# Editing a nanobody against a bacterial fibronectin type-III domain

The starting design is a 122-residue nanobody that finds no convincing way to sit on its target, a bacterial fibronectin type-III domain-containing protein. All structures and outcomes here are computed predictions, and none comes from an experiment.

Starting design: AVQLQASGGGFVQPGGSLRLSCAASGFSEYNNEINWFRQAPGKEREFVSEIDWGTGYTYYADSVKGRFTISRDNSKNTVYLQMNSLRAEDTATYYCAKPGEPYSENAGHTYWGQGTQVTVSS

Target, possibly a single domain of the full protein: MAVSFGVFGTDTMDKIGVYSLRIESEIAPNKWIEEFTVYGSSDPDTFYAMDTIQHGGDFYFDGMPGVKYRAVMVAYAKNASGYEYSKEMACTGRYCE

This is the structural model for those sequences.
Amino acid sequence: MAVSFGVFGTDTMDKIGVYSLRIESEIAPNKWIEEFTVYGSSDPDTFYAMDTIQHGGDFYFDGMPGVKYRAVMVAYAKNASGYEYSKEMACTGRYCE
Amino acid sequence: AVQLQASGGGFVQPGGSLRLSCAASGFSEYNNEINWFRQAPGKEREFVSEIDWGTGYTYYADSVKGRFTISRDNSKNTVYLQMNSLRAEDTATYYCAKPGEPYSENAGHTYWGQGTQVTVSS
Repeated sequence: MAVSFGVFGTDTMDKIGVYSLRIESEIAPNKWIEEFTVYGSSDPDTFYAMDTIQHGGDFYFDGMPGVKYRAVMVAYAKNASGYEYSKEMACTGRYCE
Repeated sequence: AVQLQASGGGFVQPGGSLRLSCAASGFSEYNNEINWFRQAPGKEREFVSEIDWGTGYTYYADSVKGRFTISRDNSKNTVYLQMNSLRAEDTATYYCAKPGEPYSENAGHTYWGQGTQVTVSS
């Protein structure tokens, strides 16, 4: 199962990408539980880029067939003014086939 | 609370070396990046180097790659910036910095240490 992510800054950032990506499964209508969280620092080549305005990619994990999953992202960027984290941003849920 | 104290600045001739120290506290399991930034008079502050305390990954600005090395000493809660082959354009006040916690009311806050002056002149 693949999760596509994209993070955009206002201008060129010293570092930009994904701070965290929480994978959740739906156990009942609108009832989501955390399966796991991956942090950007654990795989910086995938989740971060330097000296750019944006970064995107794909994250792959093994889901259970028939289970609905969503990803909840916290984005990260920094420049000379300091650090910025986004609010949590959830995608629409998708069934694993 | 997060506390940062930078030290080790001084006067050095071109081609010389200095080692800066940043004593830090307030680490957490969520974000333990320590950064060096610098600012020369009349210029904007710029990124120099970063270390992630937990993973040991390091990053450098292009202007300092191959000359500066960032490292840590867990036993002293201290980050070092070894600066070799110093040039006049490295003259600046150097600051260490740490981000706030991403899952708290301090998200988006940046903790800055007091600066330490580095002067490179012939």

Residues are numbered sequentially along each chain, without an antibody scheme, and belong to the binder unless identified as the target's. CDR1, CDR2 and CDR3 are the binder's variable loops. Each trial edits the incumbent, the best design so far.

## Trial 1: Lys98 to Phe

Lys98 lies in CDR3 and has no assignable contacts. When you put Phe here, predicted affinity falls. The binder's placement remains uncertain, so contacts cannot explain the loss, and the starting design stays.

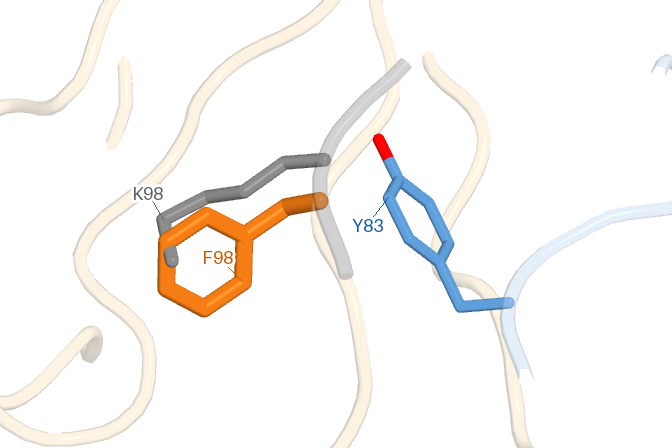
Lys98 to Phe, with the old side chain in gray, the new one in orange and target Tyr83 in blue. Each close-up shows one of several predicted models, with close polar atoms joined by dashes; the text counts only contacts that most of the models share.

## Trial 2: Glu105 to Pro and Asn106 to Asp

Both CDR3 residues lack known partners. Assuming the binder acquires Pro105 and Asp106, the modelled complex is about as stable as before. No reliable binding orientation emerges, and neither edit is kept.

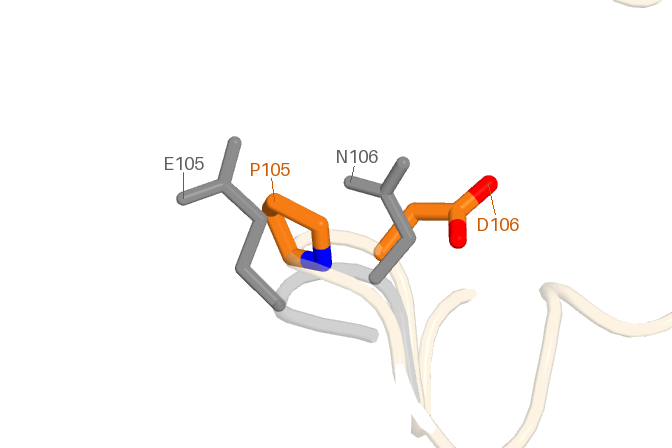
Glu105 to Pro and Asn106 to Asp, with no target residue close enough to draw.

## Trial 3: Asn35 to Asp

Asn35 in CDR1, also without defined contacts, trades its neutral amide for a carboxylate. With this edit, predicted binding goes up sharply.

The binder now has a defined position. Asp35 packs against target Lys78 and Tyr83, forming a salt bridge with the lysine and a hydrogen bond with the tyrosine. Because Asn and Asp are nearly the same shape, the likely cause is the negative charge, which complements the lysine. This design becomes the incumbent.

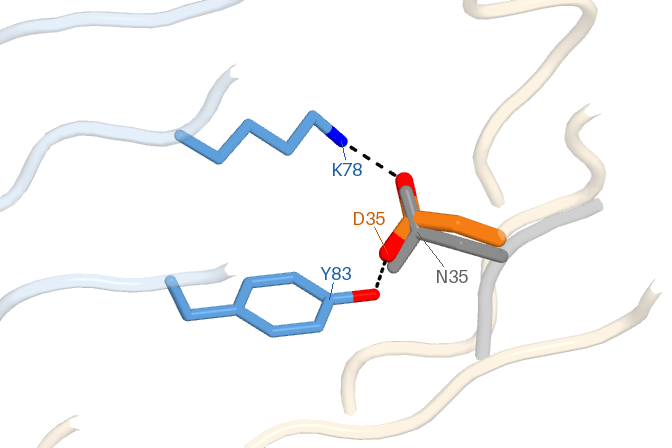
Asn35 to Asp beside target Lys78 and Tyr83.

## Trial 4: Asp52 to Ser and Tyr103 to Arg

Asp52 in CDR2 grazes target Ser41. Tyr103 in CDR3 hydrogen-bonds to target Ser20 and rests against target Val74 and Glu88. When you put Ser52 and Arg103 into the binder, predicted affinity falls steeply.

Ser52 keeps the marginal contact, whereas Arg103 loses the tyrosine's interactions and lies near target Arg22. Lost packing and repulsion between positive charges are plausible causes, although the edits are not tested separately. The incumbent stands.

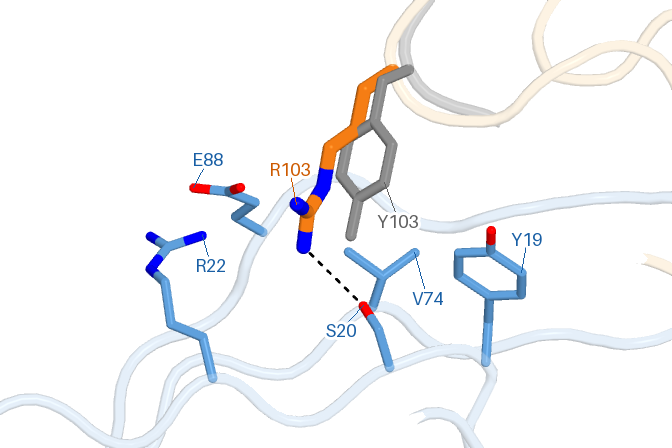
Tyr103 to Arg among target Tyr19, Ser20, Arg22, Val74 and Glu88.

## Trial 5: Asn31 to His and Tyr57 to Arg

Asn31 in CDR1 has no consistent partner, and Tyr57 in CDR2 lies against target Pro44. Assuming the binder acquires His31 and Arg57, the complex is predicted to be more stable.

His31 nestles among target Tyr19, Tyr76 and Tyr85, hydrogen-bonding to the last. Arg57 keeps the proline contact and adds a salt bridge to target Asp45. Nearby, Glu33 gains a salt bridge to target Lys15, the Gly100 backbone bonds to target Tyr85, and the Tyr30 backbone switches from target Tyr19 to Ser41, while Glu33 and Pro99 give up some packing. Either edit could supply the gain, and both enter the incumbent.

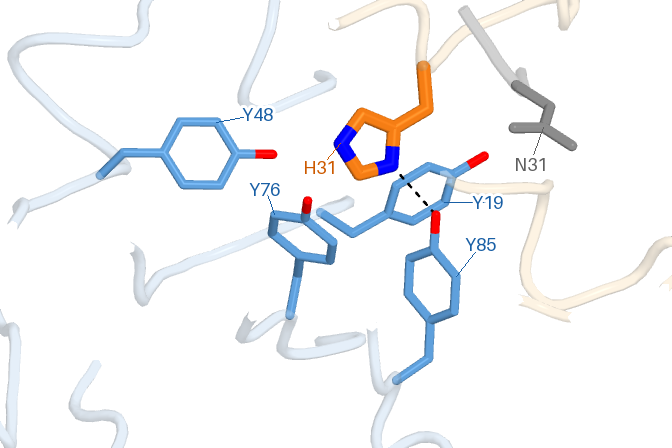
Asn31 to His among target Tyr19, Tyr48, Tyr76 and Tyr85.

## Trial 6: His31 to Asn and His109 to Tyr

His31 occupies the target's tyrosine cluster, and His109 in CDR3 touches target Tyr85. With Asn31 and Tyr109, computed binding goes down substantially.

Asn31 keeps the hydrogen bond to target Tyr85 but loses the ring's packing, Tyr109 makes no lasting contact, and Tyr30 loses its bond to target Ser41. Reduced packing at either edited site may be responsible. Neither edit is kept.

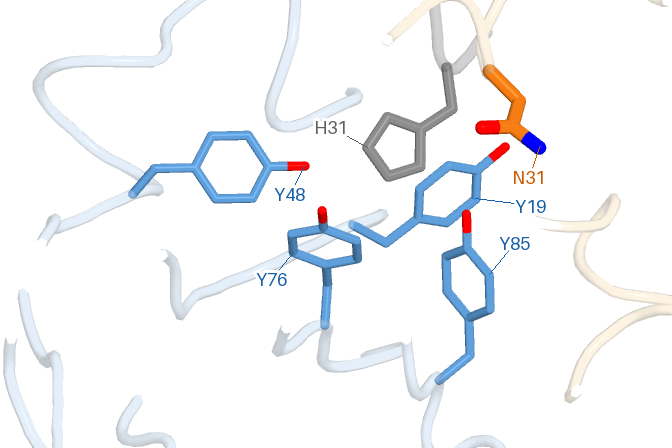
His31 to Asn with target Tyr19, Tyr48, Tyr76 and Tyr85.

## Trial 7: His31 to Asn and Asn106 to Asp

The same edit at the tyrosine cluster now accompanies one at Asn106, which has no regular target contact. When you put Asn31 and Asp106 into the binder, predicted affinity falls sharply.

Asn31 again retains only the hydrogen bond, and Asp106 finds no partner. Tyr30 loses its bond to target Ser41, and Glu33 its packing against target Tyr76. Suspicion falls on the edit shared with trial 6, though its companions could also contribute. The incumbent is unchanged.

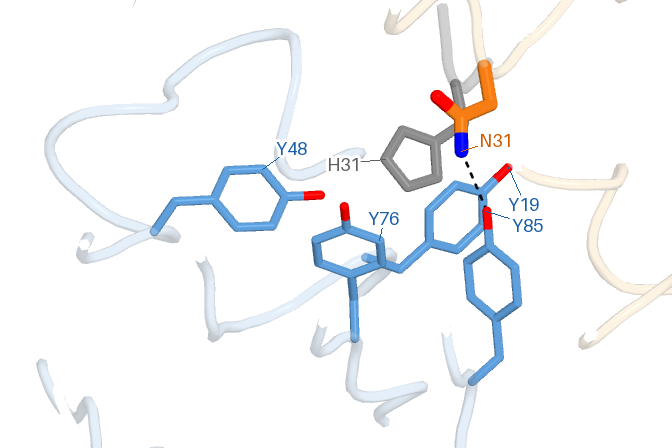
His31 to Asn, viewed with target Tyr19, Tyr48, Tyr76 and Tyr85.

## Trial 8: Glu50 to Asp and Glu101 to Thr

Glu50 in CDR2 forms salt bridges with target Lys15 and Lys78 and packs against the former. Glu101 in CDR3 packs against and hydrogen-bonds to target Tyr19. Assuming the binder acquires Asp50 and Thr101, the modelled complex is less stable.

Asp50 preserves the salt bridges without the packing, and Thr101 merely brushes target Tyr85. The shorter side chains probably fill the interface less well, though other contacts also shift. Both edits are dropped.

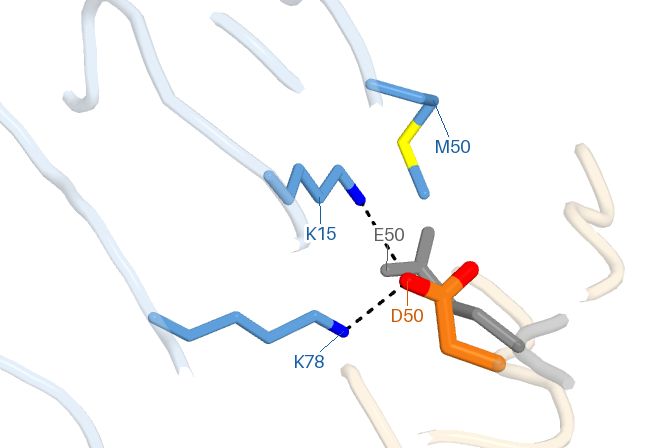
Glu50 to Asp near target Lys15, Met50 and Lys78.

## Trial 9: Tyr59 to Gly and Tyr103 to His

Tyr59 in CDR2 rests on target Met50, while Tyr103 now packs against and hydrogen-bonds to target Glu88. With Gly59 and His103, predicted binding goes down.

Glycine has no side chain to cover the methionine, and His103 keeps the packing but lacks the hydrogen bond. Either loss could matter, and the incumbent retains both tyrosines.

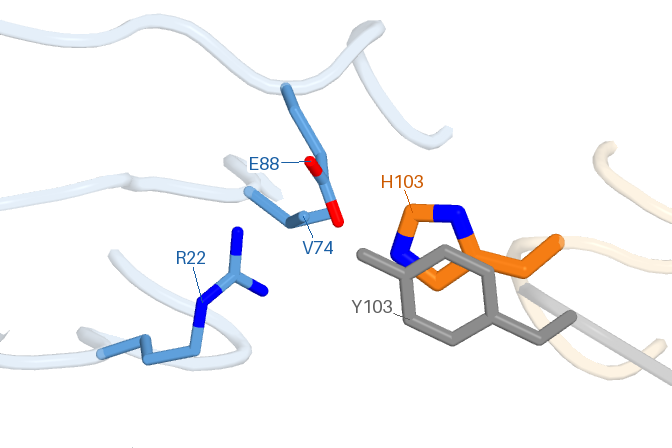
Tyr103 to His near target Arg22, Val74 and Glu88.

## Trial 10: Glu33 to Asp and Glu50 to Val

Glu33 in CDR1 and Glu50 both pair with target Lys15 and Lys78, and Glu33 also packs against and hydrogen-bonds to target Tyr76. When you put Asp33 and Val50 into the binder, expected affinity falls greatly.

The binder can no longer be placed reliably. Shortening one acid and removing the other probably disrupts the charge network around the lysines. The incumbent stays.

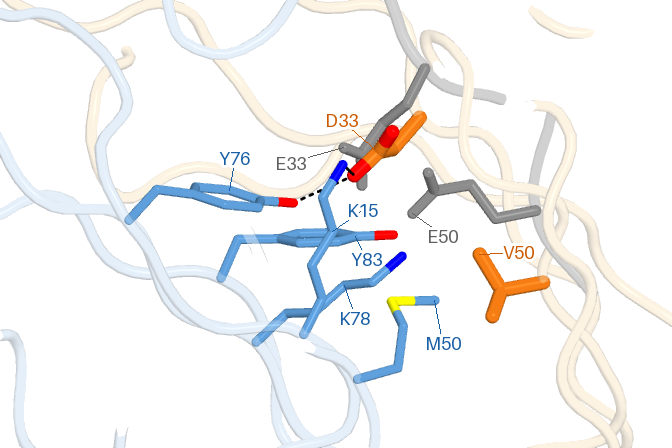
Glu33 to Asp and Glu50 to Val with target Lys15, Met50, Tyr76, Lys78 and Tyr83.

## Trial 11: Trp53 to Thr

Trp53 in CDR2 makes no persistent contact with the target. Assuming the binder acquires the much smaller Thr, the complex is predicted to be less stable.

Thr53 is equally unengaged. His31 gains a hydrogen bond to target Tyr76 and Arg45 meets target Ala80, so the contacts do not explain the decline. The edit is set aside.

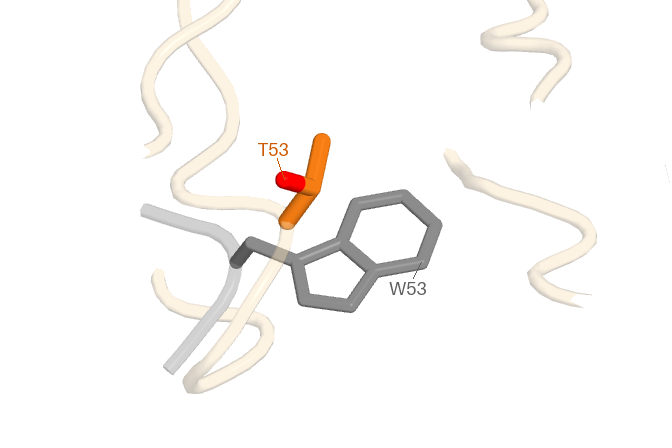
Trp53 to Thr, with no target residue within drawing range.

## Trial 12: Ile34 to Val

Ile34 in CDR1 lies between Glu33 and Asp35 but has no steady partner on the target. With Val, just one carbon smaller, computed binding goes down sharply.

Val34 has no partner either. The backbone bonds from Tyr30 to target Ser41 and from Gly100 to target Tyr85 disappear, and Tyr103 shifts its hydrogen bond from target Glu88 to Ser20. Ile34 may support the loops from within the nanobody, and it stays.

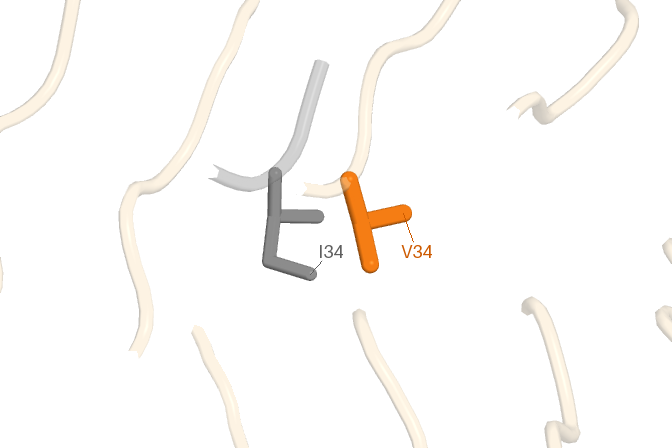
Ile34 to Val, with no target residue near enough to show.

## Trial 13: Glu33 to Thr and Pro99 to Phe

Glu33 engages target Lys15, Lys78 and Tyr76, and Pro99 in CDR3 lies against target Tyr83. When you put Thr33 and Phe99 into the binder, predicted affinity falls steeply.

No dependable arrangement of the complex remains. Thr cannot form salt bridges, and Phe adds bulk while removing proline's backbone constraint, so either could be disruptive. Neither is kept.

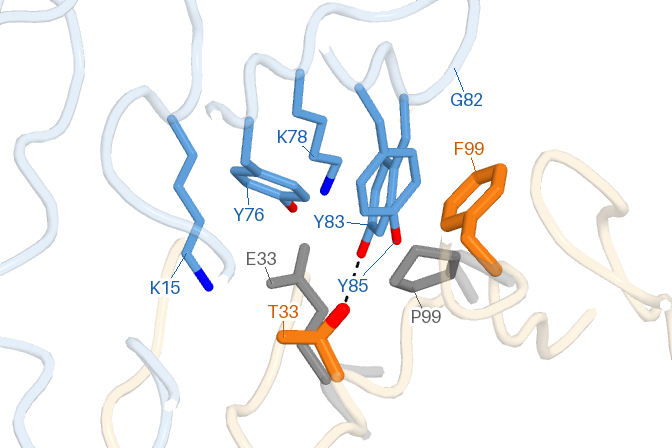
Glu33 to Thr and Pro99 to Phe with target Lys15, Tyr76, Lys78, Gly82, Tyr83 and Tyr85.

## Trial 14: Asn106 to Asp

Asn106, still without a regular partner, is now edited alone. Assuming the binder acquires Asp106, the modelled complex is less stable.

Asp106 remains unengaged, while Tyr30 loses its bond to target Ser41 and Pro99 gains packing with target Tyr85. The mechanism is unclear, and the incumbent stands. The larger loss in trial 7 suggests that His31 to Asn carries its own cost in that design.

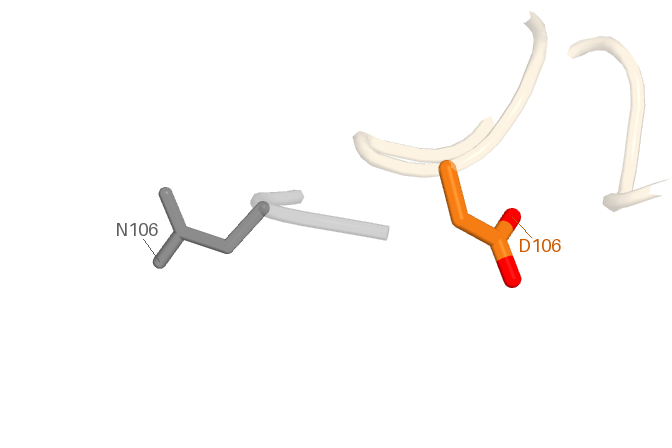
Asn106 to Asp, with the old binder laid onto the new pose and no target residue close enough to draw.

## Trial 15: His31 to Asn and Trp53 to Thr

His31 packs among target Tyr19, Tyr76 and Tyr85, whereas Trp53 has no lasting contact. With Asn31 and Thr53 together, predicted binding goes up.

Asn31 keeps only the hydrogen bond to target Tyr85, and Thr53 has no partner. Elsewhere, the Tyr30 backbone returns from target Ser41 to Tyr19, Glu33 gains packing against target Lys78, and Pro99 against target Tyr76.

Thr53 alone is unfavorable, as are the designs that restore Asn31 in trials 6 and 7, so these edits appear to depend on each other. Perhaps two smaller side chains let CDR1 and CDR2 settle differently. Both enter the incumbent.

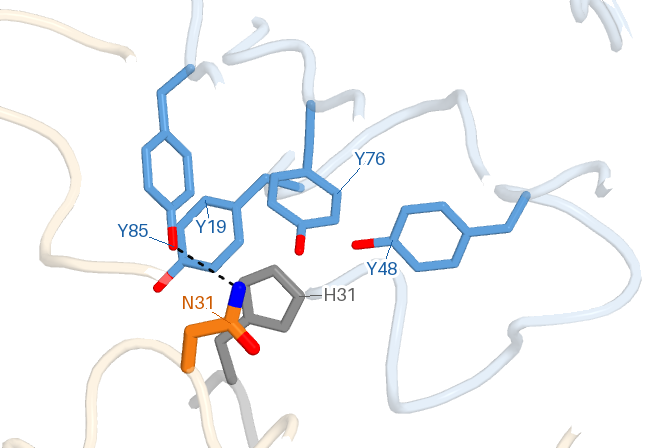
His31 to Asn alongside target Tyr19, Tyr48, Tyr76 and Tyr85.

## Trial 16: Asn31 to Phe and Gly100 to Ser

Asn31 and the backbone of Gly100 in CDR3 both hydrogen-bond to target Tyr85. When you put Phe31 and Ser100 into the binder, predicted affinity falls sharply.

Phe31 packs into the tyrosine cluster without a hydrogen bond, and Ser100 preserves the backbone bond. Tyr30 loses its bond to target Tyr19, and Glu33 its packing against target Tyr76 and Lys78. Added bulk at either site may displace these neighbors. The incumbent stays.

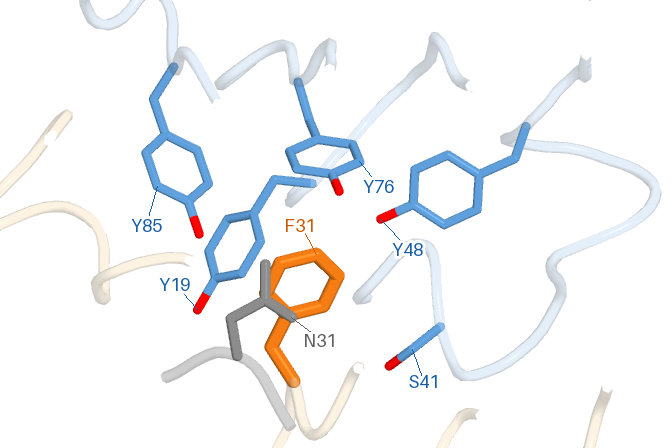
Asn31 to Phe among target Tyr19, Ser41, Tyr48, Tyr76 and Tyr85.

## Trial 17: Asn31 to Leu and Asp35 to Val

Asn31 bonds to target Tyr85, and Asp35 to target Lys78 and Tyr83. Assuming the binder acquires Leu31 and Val35, the complex is predicted to be far less stable.

The binder's position becomes uncertain. Neither hydrophobic side chain can replace the polar interactions, and trial 3 suggests that losing Asp35 contributes. Both edits are rejected.

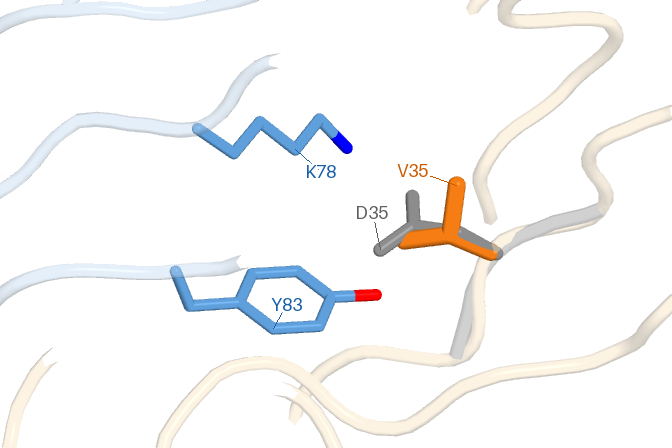
Asp35 to Val near target Lys78 and Tyr83, with the variant laid onto the earlier design's pose.

## Trial 18: Asp35 to Asn and Arg57 to Tyr

Asp35 forms a salt bridge with target Lys78, as Arg57 does with target Asp45. With both returned to their starting identities, computed binding goes down greatly.

Asn35 hydrogen-bonds to target Lys78 and Tyr83, and Tyr57 still meets target Pro44, but the salt bridges vanish, along with hydrogen bonds from Asn31 and the Ala97 backbone. Neutral contacts apparently cannot replace charge pairing at one or both sites. Neither edit is kept.

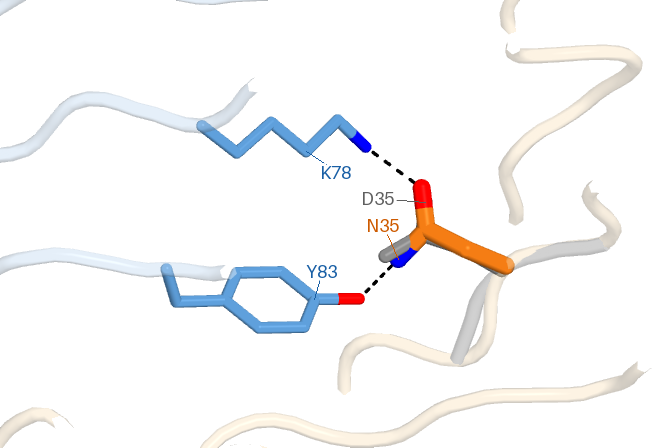
Asp35 to Asn beside target Lys78 and Tyr83.

## The final design: Asn35 to Asp, Trp53 to Thr and Tyr57 to Arg

The best design is the incumbent from trial 15, in which position 31 has returned to Asn. It is predicted to bind far better than the start, with moderate confidence in the modelled interface.

Final design: AVQLQASGGGFVQPGGSLRLSCAASGFSEYNNEIDWFRQAPGKEREFVSEIDTGTGRTYYADSVKGRFTISRDNSKNTVYLQMNSLRAEDTATYYCAKPGEPYSENAGHTYWGQGTQVTVSS

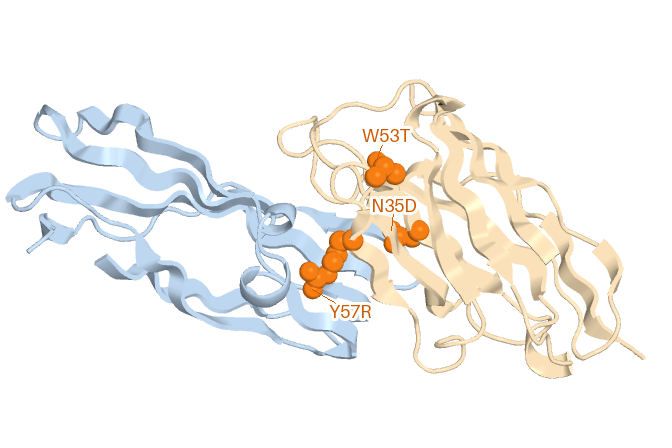
The final complex, with the target in pale blue, the binder in pale orange and side chains that differ from the start as orange spheres.

## What this target wants from a binder

The predictions favor acidic side chains at Glu33, Asp35 and Glu50, facing the strand residues Lys15 and Lys78 of the target. Asp35 has the clearest support, since its gain comes from a single edit. Arg57 adds a complementary positive charge beside target Asp45, though its contribution is never isolated.

Around these charges, the favored design combines ring packing with hydrogen bonds. Pro99 and Pro102 lie against the target's tyrosines, Tyr59 and framework Phe47 cover target Met50, framework Phe37 meets target Asn79 and Ala80, and Tyr103 reaches target Val74 and Glu88. Asn31 and the Gly100 backbone bond to target Tyr85, while Ala97 and Thr110 engage target Tyr83. Position 31 is best chosen together with position 53: the predictions favor His alongside Trp53 and, more strongly, Asn alongside Thr53.

The predictions disfavor designs that shorten or neutralize the acids, place a positive charge near target Arg22, or strip away the contacting tyrosines. They also favor keeping Ile34 and Asn106, where even conservative edits weaken computed binding although neither residue steadily touches the target.